The target is probable galaptin lec-8.
Target sequence: MHTINSPDVPSAHAIREQLRAGSEIHVRGHVTHKHHKDFSVELLSGPHIVLHVNFRFEHDHIVAMNTCTNGAWGAEIRHHNPLKHHDHFNLSIHVHEGYYHISVNGEHLADFPHRFPVESVQAIGLKGAAHIDEISFSGFEFGVDWNSQHDFGHAGYNSYGTETYVAPVFQETHSYNAYF
Starting binder, a 94-residue minibinder: GGVRLTEEEAEEIKRRFRAVLRRFDPEVGDEIYRRVTERMKKYNMVPDAAPIAFMVYLRRAAREGRISRETFREARRALREEFERFEREVRRRR

Modelled complex:
Amino acid sequence: MHTINSPDVPSAHAIREQLRAGSEIHVRGHVTHKHHKDFSVELLSGPHIVLHVNFRFEHDHIVAMNTCTNGAWGAEIRHHNPLKHHDHFNLSIHVHEGYYHISVNGEHLADFPHRFPVESVQAIGLKGAAHIDEISFSGFEFGVDWNSQHDFGHAGYNSYGTETYVAPVFQETHSYNAYF
Amino acid sequence: GGVRLTEEEAEEIKRRFRAVLRRFDPEVGDEIYRRVTERMKKYNMVPDAAPIAFMVYLRRAAREGRISRETFREARRALREEFERFEREVRRRR
């Protein structure tokens, strides 16, 4: 089991092992609300957002889930948001063969189908109105150094979650080329 | 930058990637095409996942010793070149 303690928000962090059925990611923190109306947890593969989990609090009070392929959003899946401002939470992402099983505070929230191969996930991103205490990873084969391979870059996530962020471009110079 | 693929375009790039891989190892190329097709259908993956899934299985084949490290590097380069040509063709059609 690996943990990241008190990560900054916003930030993106390499997932050093390949996701597989049985992998678990737990994000523990609390909702802030200053001037921000939402927060997100994202699984990233090169220029793509493989899984976007967006907790909204102001207008529609929903959790929106989607994939973003080269900057183009797919079909959004919506659920009721169980969190309020200042709530503490444990967001659980359990990888199954056909979907991510997503729970908040021990209650099932949604199943999100694998729109991309889980092996393509390289990083986890945090942004918006949340303070994160811990990210933990379990159910991985932590004897295989997947992220030490030069084919998996994370250099394209500089300034993630800020106004200056530009997602990696597949054809130019970025980590997405790690698949080729 | 990149292009969003249709179902038809995903089928096209799968066929083209299969053809490229067959130049190196026909049996491996055919197997990867089958596995990608089966997995994408079983889990209802997006069309854009097709080239990524090919690379997942190509890397697995190399790790399992079914193709040499040299063949893997050459095949990877050939797939990259084919994908770049494919993307240019898709953009020109639109």
């Amino acid at each position: 089991m690996h943990t990241i303690n008190s990560p900054d928000v916003p930030s993106a962090h390499a997932i050093r092992e390949q996701l597989r059925a049985g992998s678990e990611i737990h994000v523990r923190g609390h909702v802030t609300h200053k001037h921000h109306k939402d927060f997100s947890v994202e699984l990233l593969s090169g220029p793509h957002i493989v899984l976007h989990v967006n907790f909204r609090f102001e207008h529609d009070h929903i959790v929106a889930m989607n994939t973003c392929t080269n900057g183009a959003w797919g079909a959004e899946i919506r659920h009721h948001n169980p969190l309020k401002h200042h709530d503490h939470f444990n967001l659980s992402i359990h990888v199954h063969e056909g979907y991510y099983h997503i729970s908040v505070n021990g209650e099932h929230l949604a199943d999100f189908p694998h729109r991309f191969p889980v092996e393509s996930v390289q990083a986890i991103g945090l942004k918006g109105a949340a303070h994160i205490d811990e990210i933990s990873f379990s159910g991985f084969e932590f004897g295989v150094d997947w992220n030490s391979q030069h084919d998996f870059g994370h250099a394209g996530y500089n300034s993630y979650g800020t106004e200056t962020y530009v997602a990696p471009v597949f054809q130019e110079t970025h980590s997405y080329n790690a698949y080729f | 930058g990149g292009v969003r693929l249709t179902e038809e375009e995903a089928e096209e790039i799968k066929r083209r990637f299969r053809a490229v891989l067959r130049r190196f190892d026909p049996e491996v190329g055919d197997e990867i095409y089958r596995r990608v097709t089966e997995r994408m259908k079983k889990y209802n993956m997006v069309p854009d996942a097709a080239p990524i899934a090919f690379m997942v299985y190509l890397r697995r084949a190399a790790r399992e010793g079914r193709i040499s490290r040299e063949t893997f590097r050459e095949a990877r380069r050939a797939l990259r070149e084919e994908f770049e040509r494919f993307e240019r063709e898709v953009r020109r059609r639109r």
Every structure and every binding outcome described here was computed, and none has been measured in the laboratory.

Start with R80 on the binder's fourth helix. In the starting design, which is the first working design, its side chain hydrogen-bonds to the backbone of the target's F180 and rests against that residue. The mutation is R80Q, which swaps a long, charged side chain for a shorter, neutral one. Is this a favourable change for binding the target?

Prediction: Neutral, neither favourable nor harmful, so the working design stays as it was. Q80 makes no lasting contact with the target, and the binder's R4 lets go of T69. In exchange, the binder's F72 settles against F180 and R63 hydrogen-bonds to the target's Q18. Perhaps F180 has enough other binder neighbours to spare this one.

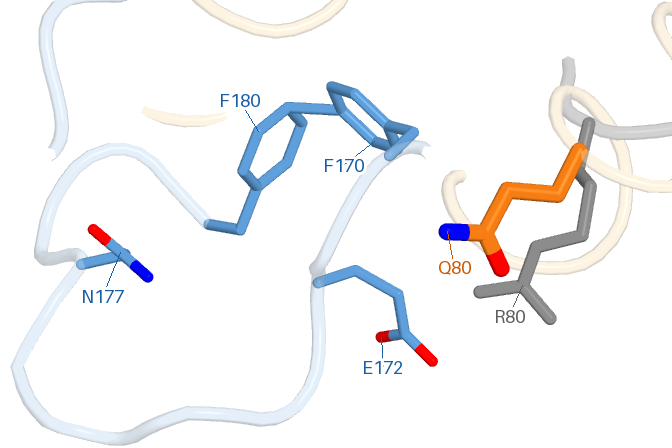
R80Q in close-up, with the old side chain in gray, the new one in orange and the target's F170, E172, N177 and F180 in blue. The close-ups each come from a single predicted structure, whose polar contacts are dashed; the text goes by what most predictions agree on, which may be fewer bonds.

Next, take A49 on the binder's helix 3, a small residue lying against the target's F116. This round joins A49F to R91Y, on helix 4, where R91 has no steady contact with the target. Would A49F + R91Y tighten or loosen the grip on the target?

Prediction: Loosen it, by a large margin. The working design is kept. The modelling finds no dependable pose for the pair, so there are no new contacts to read. A likely reason is size: F is far bulkier than A, and this spot already sits close against F116. R91Y came along too, so the blame isn't strictly isolated.

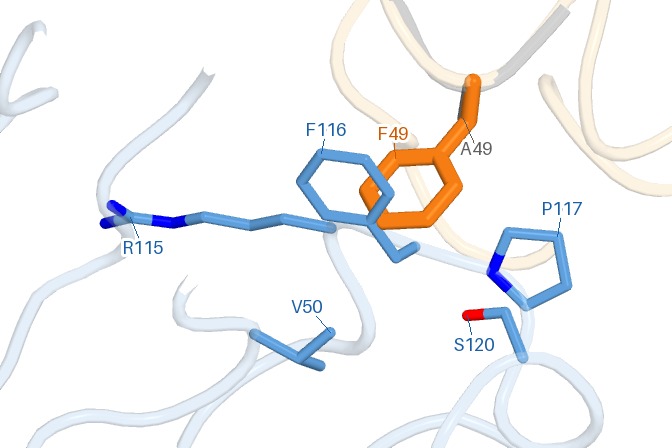
A49F laid onto the earlier design's pose, near the target's V50, R115, F116, P117 and S120.

Now stay on helix 4 of the binder with F83E + R91F. Neither F83 nor R91 has a steady contact with the target in the working design. One mutation replaces an aromatic ring with a negative charge, and the other does roughly the reverse. Is binding lost with this pair?

Prediction: No, it's preserved, at about the same level, and the working design doesn't change. E83 only grazes the target's F170, and F91 touches nothing steadily. The pose shifts, though: the binder's M55 and R76 give up F180, while R59 and F72 move onto it, and R59 also reaches Y176. The likeliest reading is that neither original side chain was carrying much of the interface.

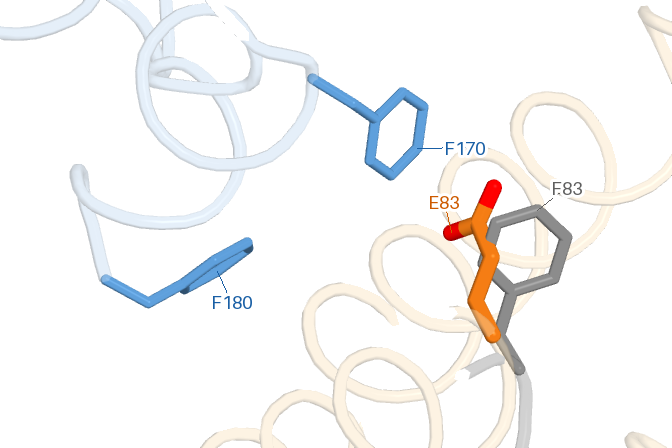
F83E in close-up, with the target's F170 and F180.

What about two positions that face no target residue at all? K41 is on the binder's helix 2 and A62 on helix 3. The round makes K41E, a reversal of charge, and A62L, a gain in greasy bulk. Is K41E + A62L a favourable change for binding the target?

Prediction: Neutral, with no clear gain or harm, and the working design carries on. E41 and L62 remain out of contact. Elsewhere, R59 gains a hydrogen bond to the backbone of the target's N177, while R4 loses T69, I52 loses Y176 and R76 loses its hydrogen bond to the backbone of F180. With both mutations away from the target, a small net effect is unsurprising.

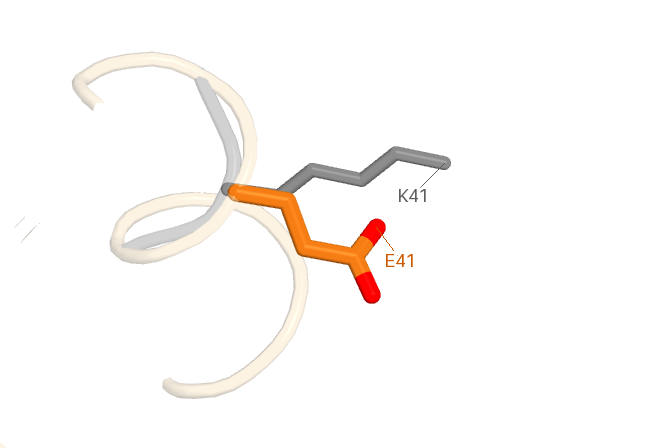
K41E in close-up, where no target residue is near enough to be drawn.

Return to helix 3 for A49Y + V56L. As before, A49 lies against the target's F116; V56, further along the same helix, rests on the target's E119. Would the two mutations tighten or loosen the grip?

Prediction: Loosen it, and badly. The working design is retained. Again the model settles on no reliable pose. Y, like the F tried earlier at this position, is a large aromatic residue in place of a small one, so crowding is a reasonable inference. V56L is the gentler swap, but this round can't clear it of a share in the result.

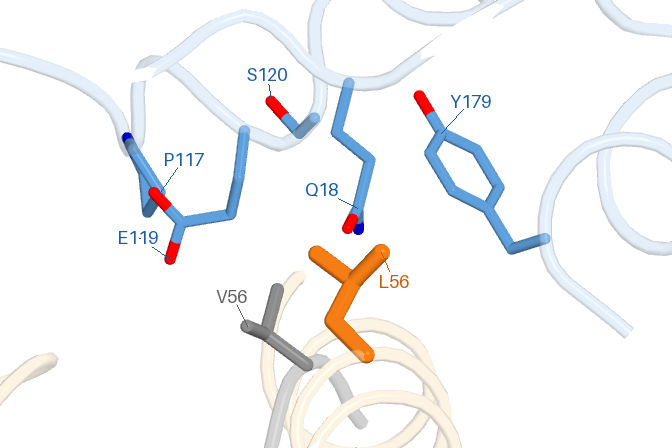
V56L in close-up, with the target's Q18, P117, E119, S120 and Y179.

Near the start of the binder's chain, G2 sits in a loop and just brushes the target's N70. G2Q gives it a polar side chain with some reach. Is binding lost with G2Q?

Prediction: No, it's preserved, without being improved. The working design stays. Q2 does find more to touch, resting on the target's P47 and N70, and R63 picks up a hydrogen bond to Q18. But R4 leaves T69, I52 leaves Y176, and R76 drops its hydrogen bond to the backbone of F180. The new contacts at the loop are probably offset by those losses.

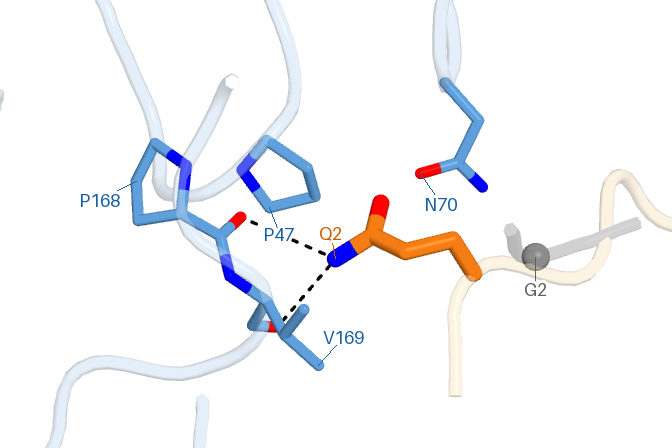
G2Q in close-up, with the target's P47, N70, P168 and V169.

M45 sits in the loop before the binder's helix 3 and lies across three target residues, R115, F116 and P117. This round makes M45V together with R91Q, the latter at a helix 4 position with no steady contact. Is M45V + R91Q a favourable change?

Prediction: No, unfavourable, and by a wide margin; the working design is unchanged. No trustworthy pose emerges. V is shorter than M, so it may cover less of that target surface. Since R91 wasn't touching the target, M45V is the likelier culprit, though the two weren't tested apart.

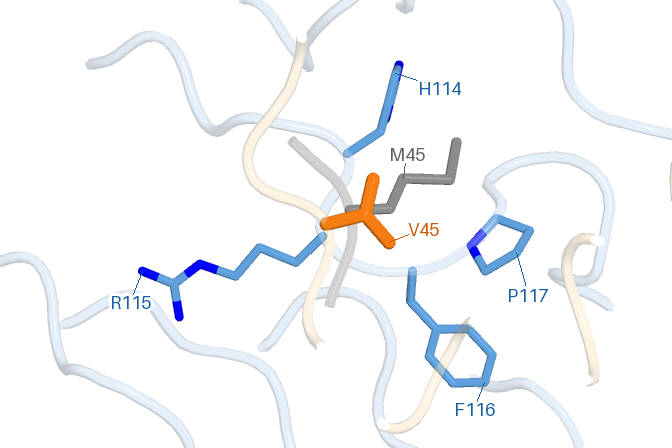
M45V in close-up, with the target's H114, R115, F116 and P117.

E9 is on the binder's first helix, with no steady contact to the target. E9D keeps the negative charge and shortens the side chain slightly. Would E9D tighten or loosen the grip on the target?

Prediction: Tighten it. E9D is carried forward and becomes part of the working design. D9 itself still touches nothing on the target. Around it, the backbone of V3 gains a hydrogen bond to N70 and D48 now also rests on F116, while R4 loses T69 and R80 loses both its contacts with F180. These contacts don't really explain the gain.

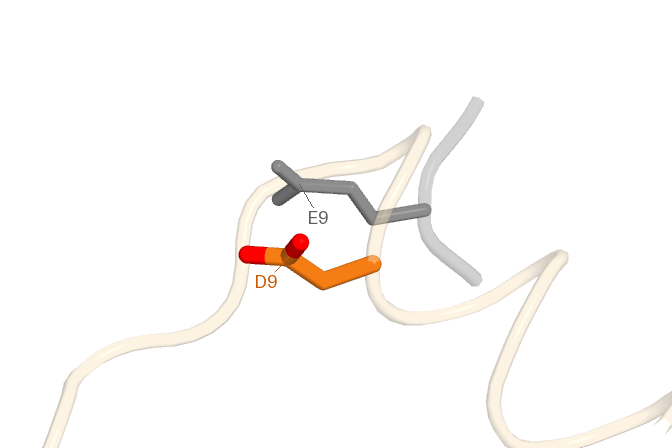
E9D in close-up, where no target residue is near enough to be drawn.

In the new working design, V46, in the loop before helix 3, shares a backbone-to-backbone hydrogen bond with the target's R115 and lies against R115 and F116. The round pairs V46P with E74R, a charge reversal on helix 4 where E74 has no steady contact. Is binding lost with V46P + E74R?

Prediction: Yes, binding declines, and the working design stays put. The pose shifts, P46 ends up on the target's T69, and the hydrogen bond to R115 disappears. D48 trades its contacts with T69 and F116 for a hydrogen bond to N70, while F17 and L79 move onto F180. P is poorly suited to backbone hydrogen bonding, which may account for the drop, though E74R isn't ruled out.

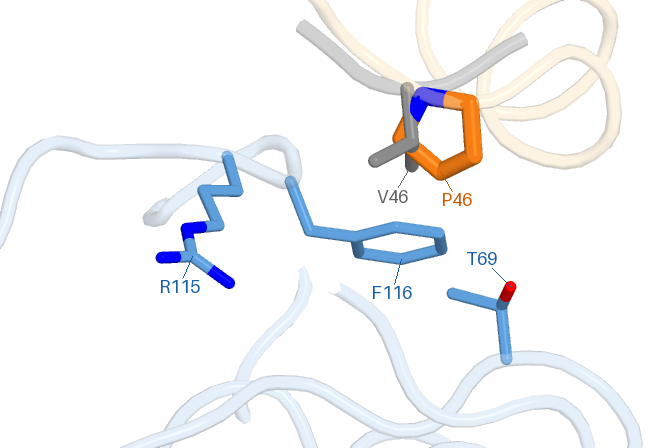
V46P in close-up, with the target's T69, R115 and F116.

Now consider G2S + R80W. G2 brushes the target's N70 and V169, and R80 currently hydrogen-bonds to the target's S175. One mutation adds a small polar group, while the other replaces a charge with the largest aromatic side chain. Is the pair favourable for binding?

Prediction: Neutral, about level with the working design, which is kept. W80 spreads over the target's F170, Q171 and E172, and S2 still only brushes N70. The hydrogen bond to S175 goes, as does R76's to the backbone of F180. Broad aromatic contact has probably just replaced polar contact.

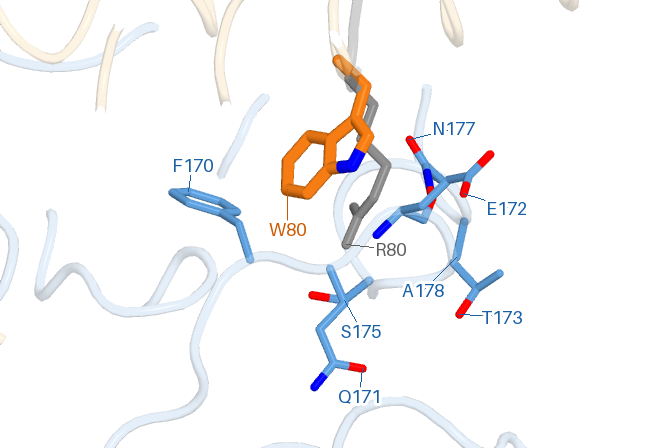
R80W in close-up, with the target's F170, Q171, E172, T173, S175, N177 and A178.

On helix 3, the binder's A53 lightly touches the target's P117. This round trims it with A53G and adds R91N at the contact-free helix 4 position. Would A53G + R91N tighten or loosen the grip?

Prediction: Loosen it, so the working design is left alone. G53 still makes the same faint touch on P117, and N91 touches nothing. F17 and R80 gain contact with F180, but R76 loses its hydrogen bond there and F83 leaves F170. G has no side chain to offer P117, yet the contacts alone don't settle the cause.

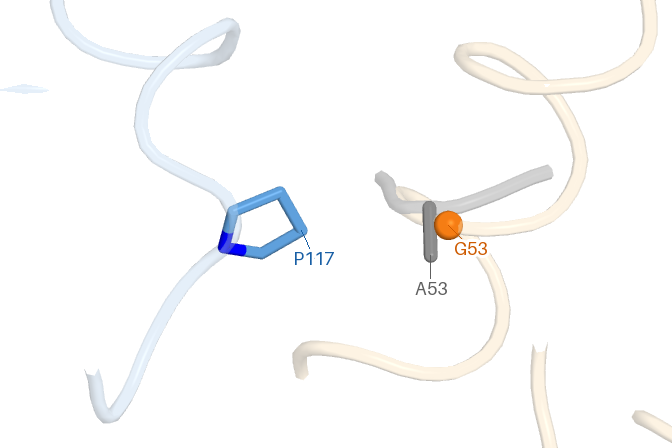
A53G in close-up, with the target's P117.

The same position comes up again, this time growing. A53L joins D48E, also on helix 3, where D48 rests on the target's T69 and F116. Is binding lost with D48E + A53L?

Prediction: No, it's gained, and both mutations enter the working design. L53 now lies firmly against P117, while E48 keeps T69 but not F116. R4 returns to T69, F17 reaches F180, and A49 moves from F116 to P117. R76 loses its hydrogen bond to F180's backbone and F83 loses F170. The larger nonpolar side chain at 53 plausibly helps by covering P117, but D48E shares the credit.

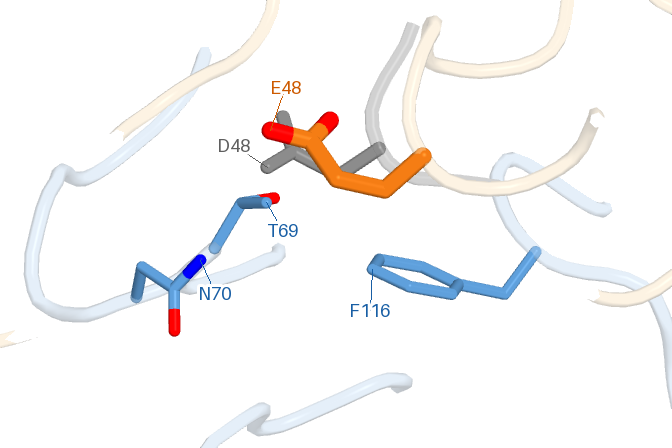
D48E in close-up, with the target's T69, N70 and F116.

I52, on helix 3, now touches four target residues: F116, P117, S120 and Y179. F83, on helix 4, rests on F180. The round is I52L + F83V. Is it a favourable change?

Prediction: Neutral, neither better nor worse in any clear way, and the working design remains. L52 holds F116, S120 and Y179 but gives up P117; V83 merely skims F180. A49 also leaves P117, and R80 loses a hydrogen bond to the backbone of F180. L and I are similar in size and greasiness, which may be why little changes.

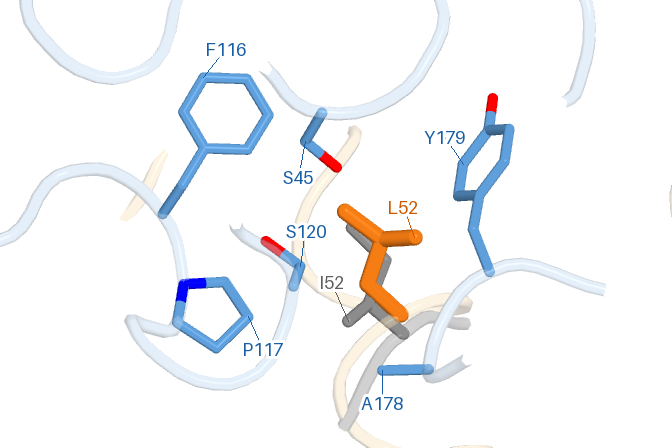
I52L in close-up, with the target's S45, F116, P117, S120, A178 and Y179.

In the working design, M45 covers the target's H114, R115, F116 and P117, and E48 rests on T69. M45A cuts the first down to a stub, and E48D takes the second back to its shorter form. Would M45A + E48D tighten or loosen the grip?

Prediction: Loosen it, heavily. The working design is kept. A45 hardly meets R115, and D48 makes only faint contact with T69, N70 and F116. R4 also loses T69, and R59 loses a hydrogen bond to the backbone of N177, though A49 regains F116 and R76 reaches F180. The small A probably leaves greasy target surface uncovered, with E48D possibly adding to the harm.

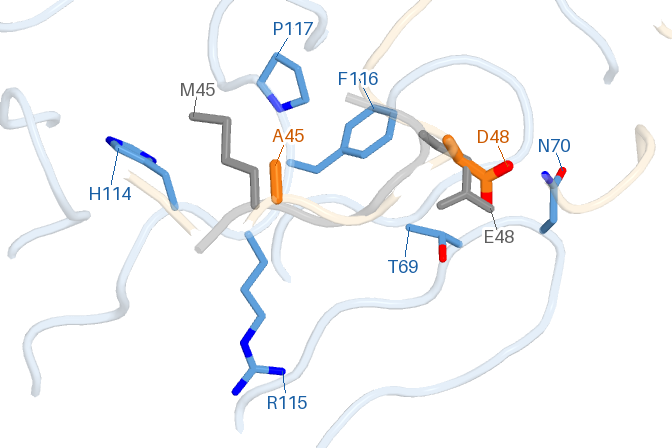
M45A and E48D in close-up, with the target's T69, N70, H114, R115, F116 and P117.

Position 45 again, with a different replacement: M45L. It comes with V56I on helix 3, where V56 rests on the target's E119 and A178. Is binding lost with M45L + V56I?

Prediction: No, it's gained, and the pair joins the working design. L45 keeps H114, R115 and F116, giving up P117, which I56 now covers along with E119. The backbone of G2 gains a hydrogen bond to N70, while I52 loses S120. Both new residues are nonpolar and fairly large, which suits this surface, but their separate shares are unknown.

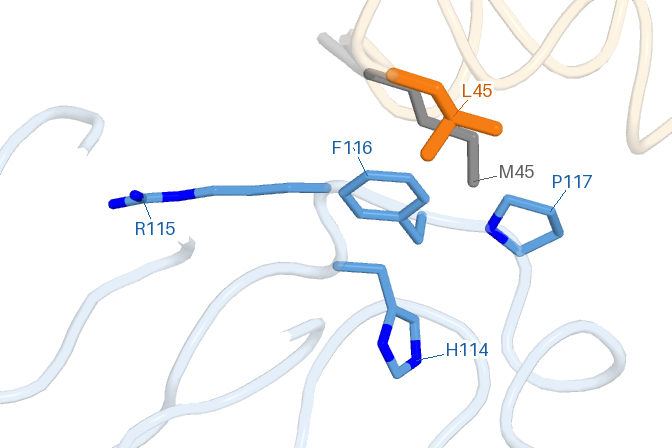
M45L in close-up, with the target's H114, R115, F116 and P117.

Last in hand are G2S and R39H. The backbone of G2 hydrogen-bonds to the target's N70, and R39, on helix 2, forms a salt bridge with the target's E119. Is G2S + R39H a favourable change for binding?

Prediction: No, strongly unfavourable, and the working design stands. H39 has no steady contact, S2 only brushes N70 and F170, and the pose shifts. R4 loses T69 and A72, and L45 loses H114. H carries much less positive charge than R near neutral pH, so losing the salt bridge is a likely cause, though G2S may contribute.

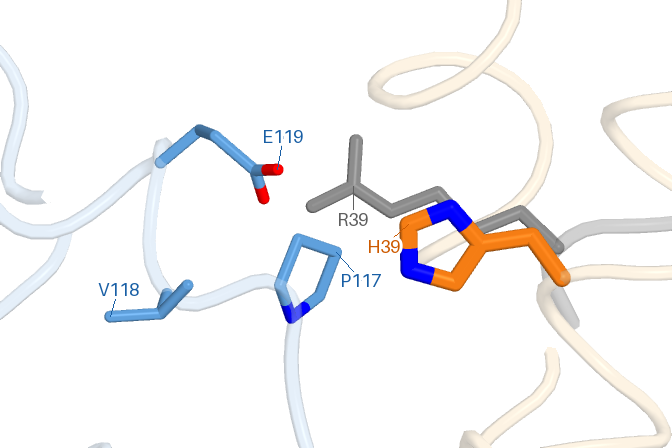
R39H in close-up, with the target's P117, V118 and E119.

The best design overall is therefore the one reached with M45L + V56I, which also carries E9D, D48E and A53L. It is predicted to bind far better than the start.
Final binder: GGVRLTEEDAEEIKRRFRAVLRRFDPEVGDEIYRRVTERMKKYNLVPEAAPILFMIYLRRAAREGRISRETFREARRALREEFERFEREVRRRR

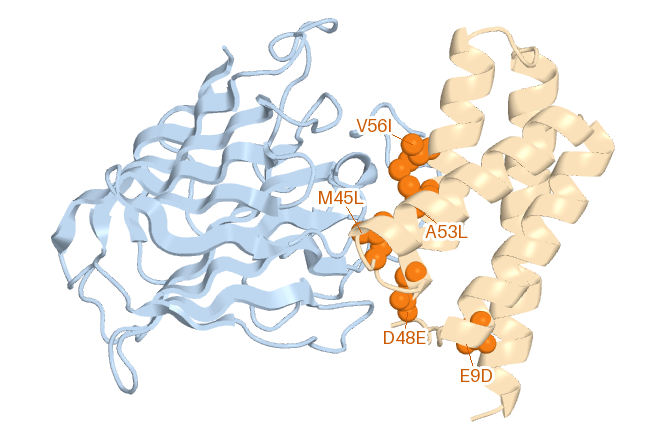
The whole final complex, with the target in pale blue, the binder in pale orange and the side chains that differ from the start as orange spheres.

What does this target want from a binder? The predictions favor a greasy patch over the target's H114 to P117, built from the binder's positions 45, 52, 53 and 56. Position 45 wants length as well as greasiness: M and L serve, while the rounds with V or A fare much worse. Position 52 accepts I or L. L at 53 and I at 56 appear in improved designs, but always with a partner mutation. Position 49 should stay small, since both rounds with a large aromatic there fail badly. Position 46 should keep a residue that can hold the backbone hydrogen bond to R115, so P is best avoided.

Around that patch, the predictions favor positive charge facing E119, supplied by R39 and R60; only R39 was tested, and not alone. E48 sits on T69 in the best design, though its own worth is unproven. R80 forms a salt bridge with E172 there, yet earlier swaps to Q or W made little difference, so its importance is open. Position 2 tolerated Q, and S in one of two pairings. E9D is a reminder that a residue touching nothing can still shift a prediction, for reasons the contacts don't reveal.